The target is a helix-turn-helix type 11 domain-containing protein from Gammaproteobacteria, and the sequence used here may be just one domain of it.

Target sequence: MTALSKTRSSFYRRLYVAHLIDQGITSIPALVKATGMPRRTAQDTLTALEELHIECRFIAEPGQRHNIGHYAIENWGPIDPQWVGDHAHQLREALDYPPIDSV

The binder is a nanobody, numbered sequentially along its chain rather than by an antibody scheme.

Starting design: QVQLVESGGSLVQPGGSLRLSCAASGRTSNIRTIGWFRQAPGKEREFVAAIIGIYDIKNYADSAKGRFTLSRDNTKNTVYLQMNSLKPDDTAVYYCAAALYAQNYMRAEDVDYWGQGTQVTVSS

Backbone model:
């Protein structure tokens, strides 16, 4: 099994995290649970999506505390979400993240 | 571009069960969230339940938890709402709703497509 460079790993993680958000895994706790990544890694990855021109916004839940809500991908910029979705399995495996369990 | 057709609404006695169906047609590949709202007479539409994304993430309003169950048949582009232990307070028009974004909960202003609604009446 070939280890990823830091540059490739970071790029793959941004794509995979954006995909997970787009598919309903939309909070830092949910991302951590789904992937096993450190919380700081999830936070940094979300911040880094803008480097790909992916617009990701936090939407607060009405009538709730300000930190309750979810992230949404509002614009994929130059990134093709169909390609990312079609290759999500390969991205996941390359990052050594576990399969997503059905809820 | 997307059409949502509900079915299954009926008159039922308290404690009864109903299964609502929402069939989606058209350009459904862009839909990220499908769910249900309801509107009782004189009240605002309120969120009931939604199923999100290809991993079938499900979210329920507090009033639905434990009594209502979502499921989806992707081969038929159909979402089902199984409603058990129905109460008179569940009387409403139930609307299928679809959104282009994945959301932990669905707000009415975030809905991109609405169905016509199906009437559920729970009468004692």
């Amino acid at each position: 099994m070939t280890a990823l460079s830091k540059t490739r790993s970071s790029f793959y993680r941004r794509l995979y995290v954006a995909h997970l958000i787009d598919q309903g895994i939309t909070s830092i706790p949910a991302l951590v649970k789904a992937t096993g990544m450190p919380r700081r890694t999830a936070q940094d990855t979300l911040t880094a999506l803008e480097e790909l021109h992916i617009e990701c916004r936090f939407i607060a839940e009405p009538g709730q505390r300000h930190n309750i809500g979810h992230y949404a991908i509002e614009n994929w910029g130059p990134i093709d979400p169909q390609w990312v979705g079609d290759h999500a399995h390969q991205l996941r495996e390359a990052l050594d993240y576990p399969p997503i369990d059905s809820v | 571009q997307v059409q949502l057709v509900e079915s299954g609404g009926s008159l039922v006695q308290p404690g009864g069960s109903l299964r609502l169906s929402c069939a989606a047609s058209g350009r459904t590949s862009n839909i990220r969230t499908i769910g249900w709202f309801r509107q009782a007479p004189g009240k605002e539409r309120e969120f009931v339940a939604a199923i999100i994304g290809i991993y079938d993430i499900k979210n329920y309003a507090d009033s639905a938890k434990g009594r209502f169950t979502l499921s989806r048949d992707n081969t038929k582009n159909t979402v089902y709402l199984q409603m058990n232990s129905l109460k008179p307070d569940d009387t409403a028009v139930y609307y299928c709703a679809a959104a282009l974004y994945a959301q932990n909960y669905m707000r009415a202003e975030d809905v991109d497509y609405w169905g016509q609604g199906t009437q559920v009446t729970v009468s004692s």

The site centres on the target's helical stretch H19 to Q23 and the following loop, G24 to T26. It also takes in strand residues between H70 and E74, loop residues E61 and P62, and the tail from I100 to V103. Every structure and binding outcome described here is computed, not measured. Each round edits the parent, the best design so far.

## Round 1: D56→G + N104→P

For the D56→G + N104→P variant, the interface with the target is predicted to bind better. In CDR2, D56 grazes the target's S102 and V103, while glycine grazes only V103. In CDR3, proline keeps N104's packing against the target's H70 but gives up its hydrogen bond to T26. These contacts do not explain the gain, which may reflect loop shape and cannot be assigned to either edit. Both are carried forward.

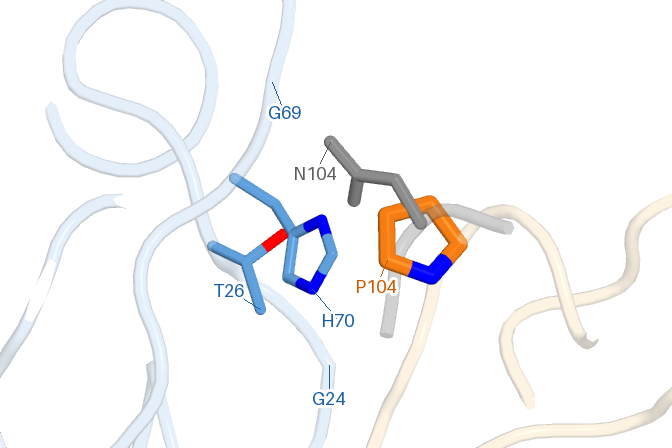
N104→P beside target G24, T26, G69 and H70, with the old side chain gray, the new one orange and the target's residues blue. Throughout, dashed lines are the polar contacts of just the one model drawn; the description keeps to bonds found in a majority of the models.

## Round 2: Y55→S

As far as predicted binding goes, Y55→S is strongly detrimental. The CDR2 tyrosine hydrogen-bonds to the target's H19 and lies against H19, L20, Q23 and I100. With serine, the complex cannot be modelled reliably. Serine keeps a hydroxyl, but probably lacks the reach and surface to replace the ring. The parent keeps Y55.

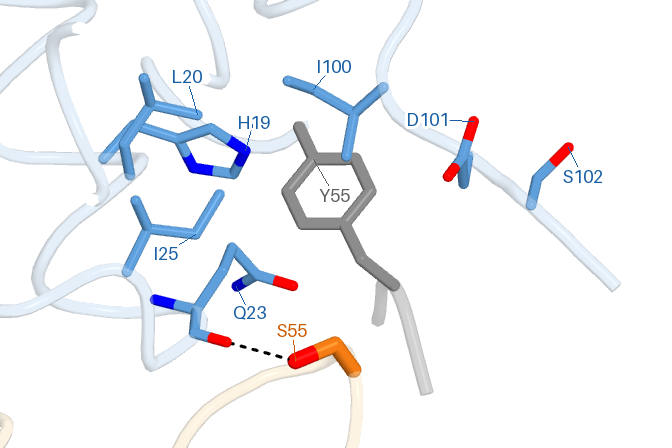
Y55→S with target H19, L20, Q23, I25 and I100 to S102.

## Round 3: Y55→N

Y55→N leaves the nanobody a far weaker binder in the prediction, again without a dependable placement on the target. Asparagine can form hydrogen bonds, but it offers little nonpolar surface to the target's L20 and I100. Polarity alone seems insufficient here, and the edit is dropped.

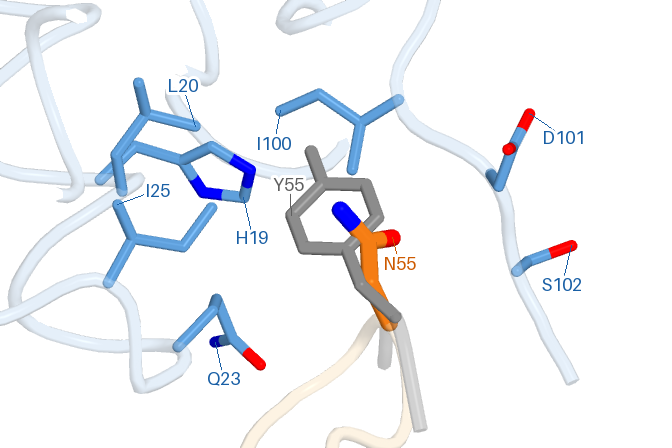
Y55→N laid onto the parent's pose, with target H19, L20, Q23, I25 and I100 to S102.

## Round 4: I57→S

The I57→S variant is predicted to bind worse. I57 in CDR2 rests against the target's G24 and I25, whereas serine only brushes G24. New contacts appear from binder Y55 to target I25, Y101 to E74, and the A102 backbone to H70, but they apparently fail to make up for the lost hydrophobic packing. I57 stays.

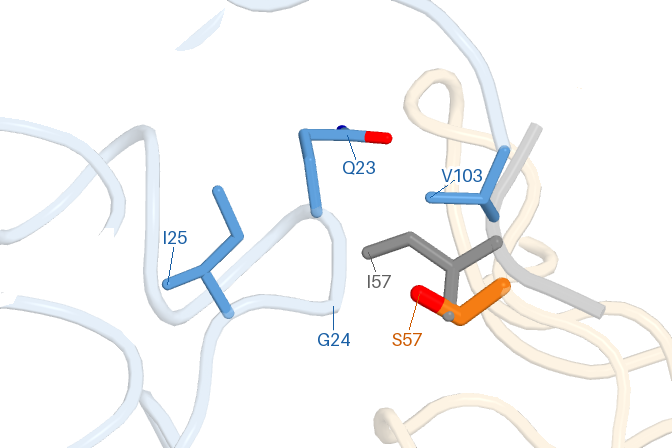
I57→S with target Q23, G24, I25 and V103.

## Round 5: I51→V

For predicted binding, I51→V is about neutral. Neither side chain at this CDR2 position makes a lasting contact with the target, and valine keeps isoleucine's branched, nonpolar character. The parent is unchanged.

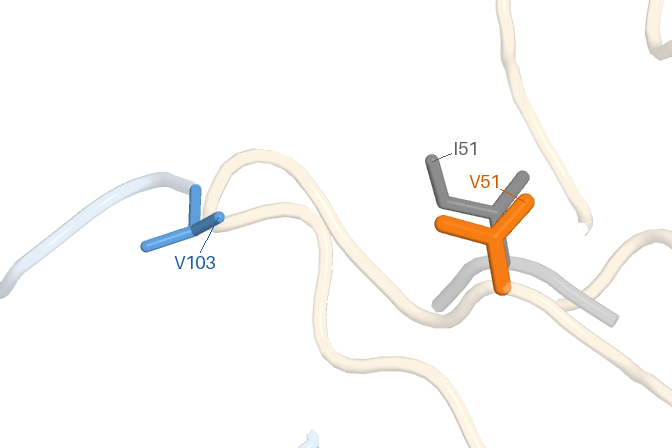
I51→V with target V103.

## Round 6: I51→A + R107→S

I51→A + R107→S leaves the nanobody a weaker binder in the model. Position 51 still makes no regular contact, and in CDR3 serine loses R107's light touch on the target's P62. So small a change in contacts hardly explains the result. Alanine may support CDR2 less well, but the two edits cannot be separated, and neither is kept.

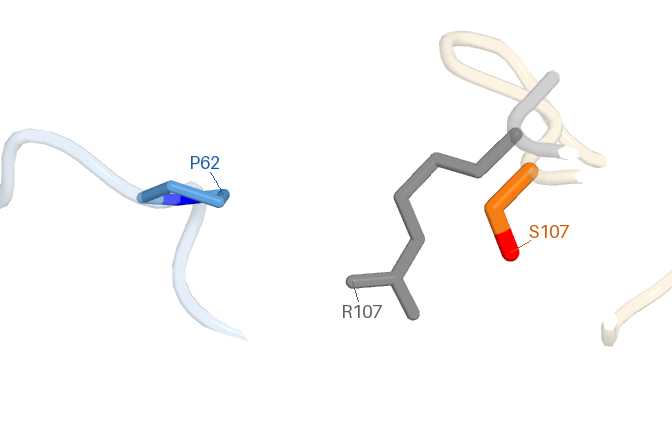
R107→S with target P62.

## Round 7: Y101→R

For the Y101→R variant, the modelled interface binds better. Y101 in CDR3 has no consistent target contact, while arginine just reaches the target's I73 and E74. The contact is light, but a positive charge near the E74 carboxylate plausibly helps. This variant becomes the parent.

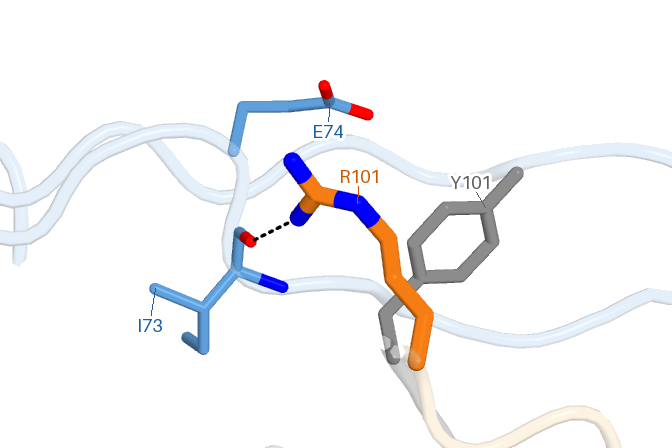
Y101→R with target I73 and E74.

## Round 8: G53→L + R101→Y

In the prediction, G53→L + R101→Y is severely detrimental, and no trustworthy complex emerges. The parent's G53 in CDR2 sits just against the target's Q23, and R101 skims I73 and E74. Earlier parents dock with Y101, so suspicion falls on leucine, which may crowd Q23 or distort the loop, although it is not tested alone. Both edits are discarded.

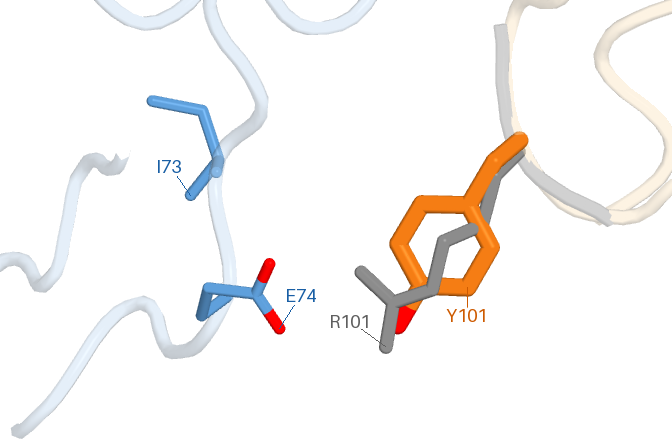
R101→Y laid onto the parent's pose, with target I73 and E74.

## Round 9: Y55→T

Y55→T makes the nanobody a much weaker predicted binder, with no reliable docking. In this parent, Y55 hydrogen-bonds to the target's H19 and contacts L20, Q23, I25 and I100 as well. Threonine fares like serine and asparagine, which suggests that a small polar residue cannot span this patch. The tyrosine is retained.

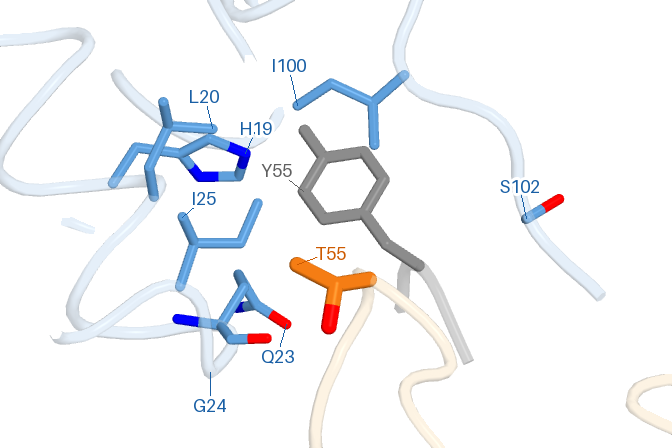
Y55→T laid onto the parent's pose, with target H19, L20, Q23 to I25, I100 and S102.

## Round 10: Y105→N

The Y105→N variant is computed to bind better. Y105 in CDR3 only grazes the target's E61, whereas asparagine hydrogen-bonds to it. A compact amide appears to suit this acidic loop residue better than a loosely placed ring. N105 joins the parent.

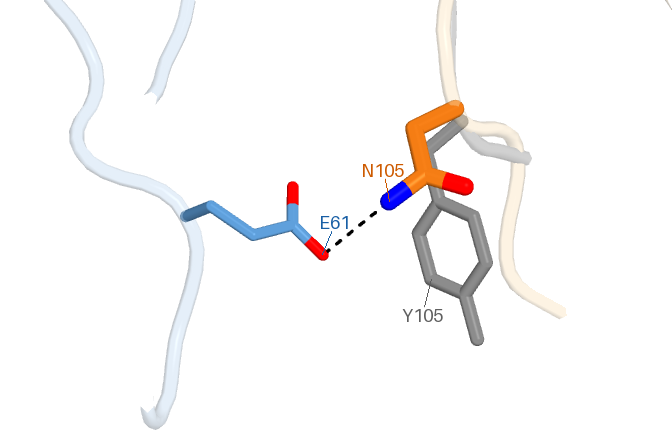
Y105→N with target E61.

## Round 11: A102→T

As far as modelled binding goes, A102→T is detrimental. A102 in CDR3 lies in light contact with the target's I21 to G24 and H70. Threonine adds a hydrogen bond to the D22 backbone, but the binder loses R32's packing against D22 and a backbone hydrogen bond between Y55 and target V103. The branched side chain probably shifts the interface in this confined spot, costing more than the new bond returns. A102 stays.

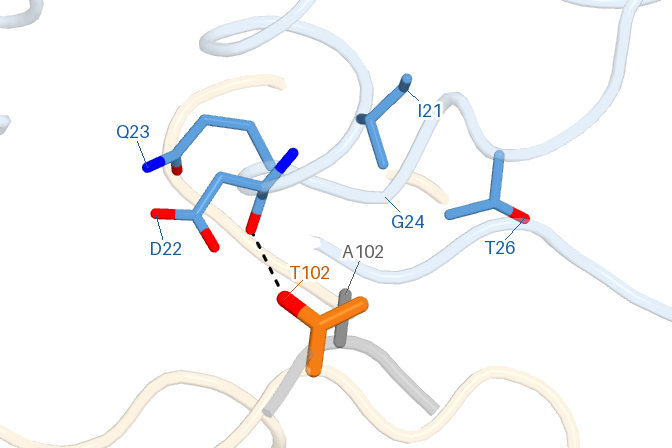
A102→T with target I21 to G24 and T26.

## Round 12: R101→N

R101→N leaves the nanobody a weaker binder by prediction. In the current parent, R101 forms a salt bridge with the target's E74. Asparagine, shorter and uncharged, holds no stable contact, so the lost ion pair is the likely cause. The edit is not kept.

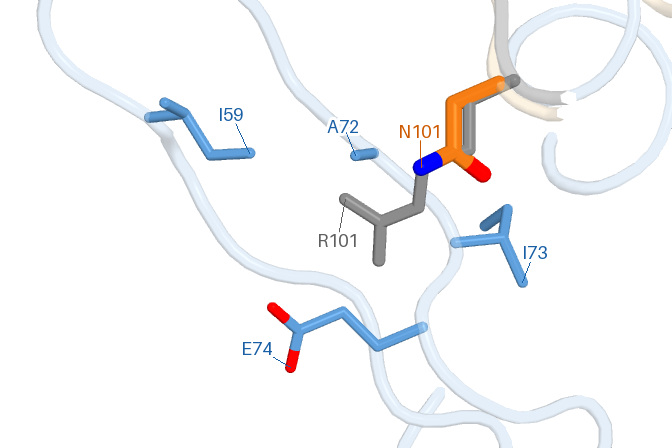
R101→N with target I59 and A72 to E74.

## Round 13: R101→L + N105→T

For the R101→L + N105→T variant, the interface is predicted to bind worse. Leucine trades the salt bridge to the target's E74 for a faint contact with I73, and threonine loses the hydrogen bond to E61. Binder I57 also stops resting on target I25. Any of these losses could contribute, and the parent stands.

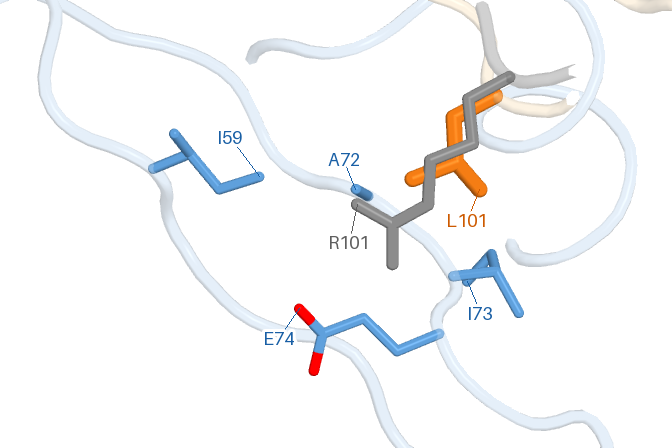
R101→L with target I59 and A72 to E74.

## Round 14: R32→F + G56→R

For computed binding, R32→F + G56→R is highly detrimental, leaving the binder's position uncertain. R32 in CDR1 lies against the target's D22 and forms a salt bridge with it, which phenylalanine cannot do. Arginine at 56 adds bulk beside Y55, where glycine only skims target V103. Either edit might be responsible, and neither is carried forward.

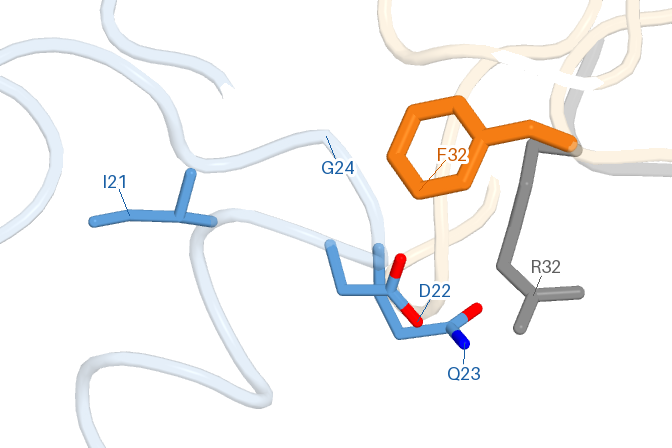
R32→F laid onto the parent's pose, with target I21 to G24.

## Round 15: R32→V + I54→E

R32→V + I54→E gives a weaker predicted binder. Valine loses the salt bridge and scarcely reaches the target's D22. In CDR2, E54 keeps both I54's packing and its backbone hydrogen bond to Q23. Elsewhere, binder R101 gains a hydrogen bond to the target's I73 backbone, while I57 loses its packing on G24. The missing salt bridge is a plausible cause, but so is a new negative charge near D22. The parent is retained.

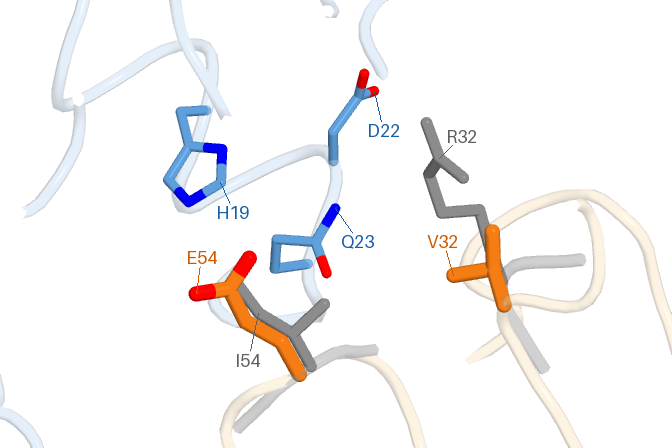
R32→V and I54→E with target H19, D22 and Q23.

## Round 16: R101→Y

The R101→Y variant is expected to bind worse. Tyrosine only brushes the target's I73 and cannot form the salt bridge with E74, and the backbone bond from binder Y55 to target V103 disappears. This mirrors round 7 and suggests that size without charge is not enough. R101 stays.

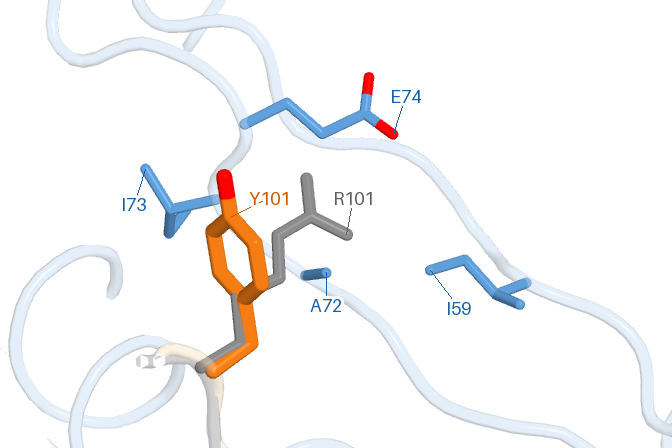
R101→Y with target I59 and A72 to E74.

## Round 17: K58→R

As far as predicted binding goes, K58→R is essentially neutral. K58 in CDR2 lies against the target's V103, while arginine hydrogen-bonds to that residue's backbone. One long, basic side chain seems to serve as well as the other, and the parent keeps lysine.

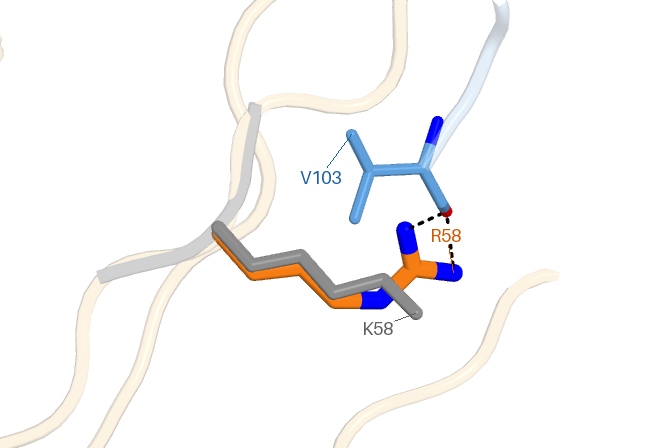
K58→R with target V103.

## The resulting design

The best design is the parent established in round 10, carrying D56→G + Y101→R + N104→P + Y105→N. It is predicted to bind far better than the starting design, and its interface is modelled with confidence.

Final design: QVQLVESGGSLVQPGGSLRLSCAASGRTSNIRTIGWFRQAPGKEREFVAAIIGIYGIKNYADSAKGRFTLSRDNTKNTVYLQMNSLKPDDTAVYYCAAALRAQPNMRAEDVDYWGQGTQVTVSS

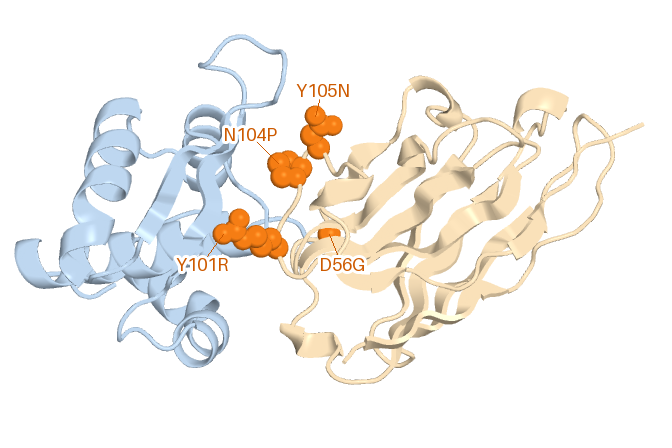
The whole final complex, with the target pale blue, the binder pale orange and the side chains that differ from the start as orange spheres.

## What the target wants

The predictions favor a nonpolar core from CDR2. Binder Y55 is central, covering the target's H19, L20, Q23 and I100 and hydrogen-bonding to H19 and the V103 backbone. Hydrophobic I57 covers the target's G24 and I25, and I54 holds Q23 through packing and a backbone bond.

Around that core, they favor partners for the target's acidic residues: R101 for E74, N105 for E61 and, on the evidence of paired edits only, R32 for D22. G56 and P104 are favored as a pair, while lysine or arginine serves at 58, and isoleucine or valine at 51.

They disfavor small polar residues at binder positions 55 and 57 and uncharged ones at 101. They also argue against added bulk at 102 and, less certainly, at 53. A new hydrogen bond need not improve predicted binding, especially when it comes at the expense of existing contacts.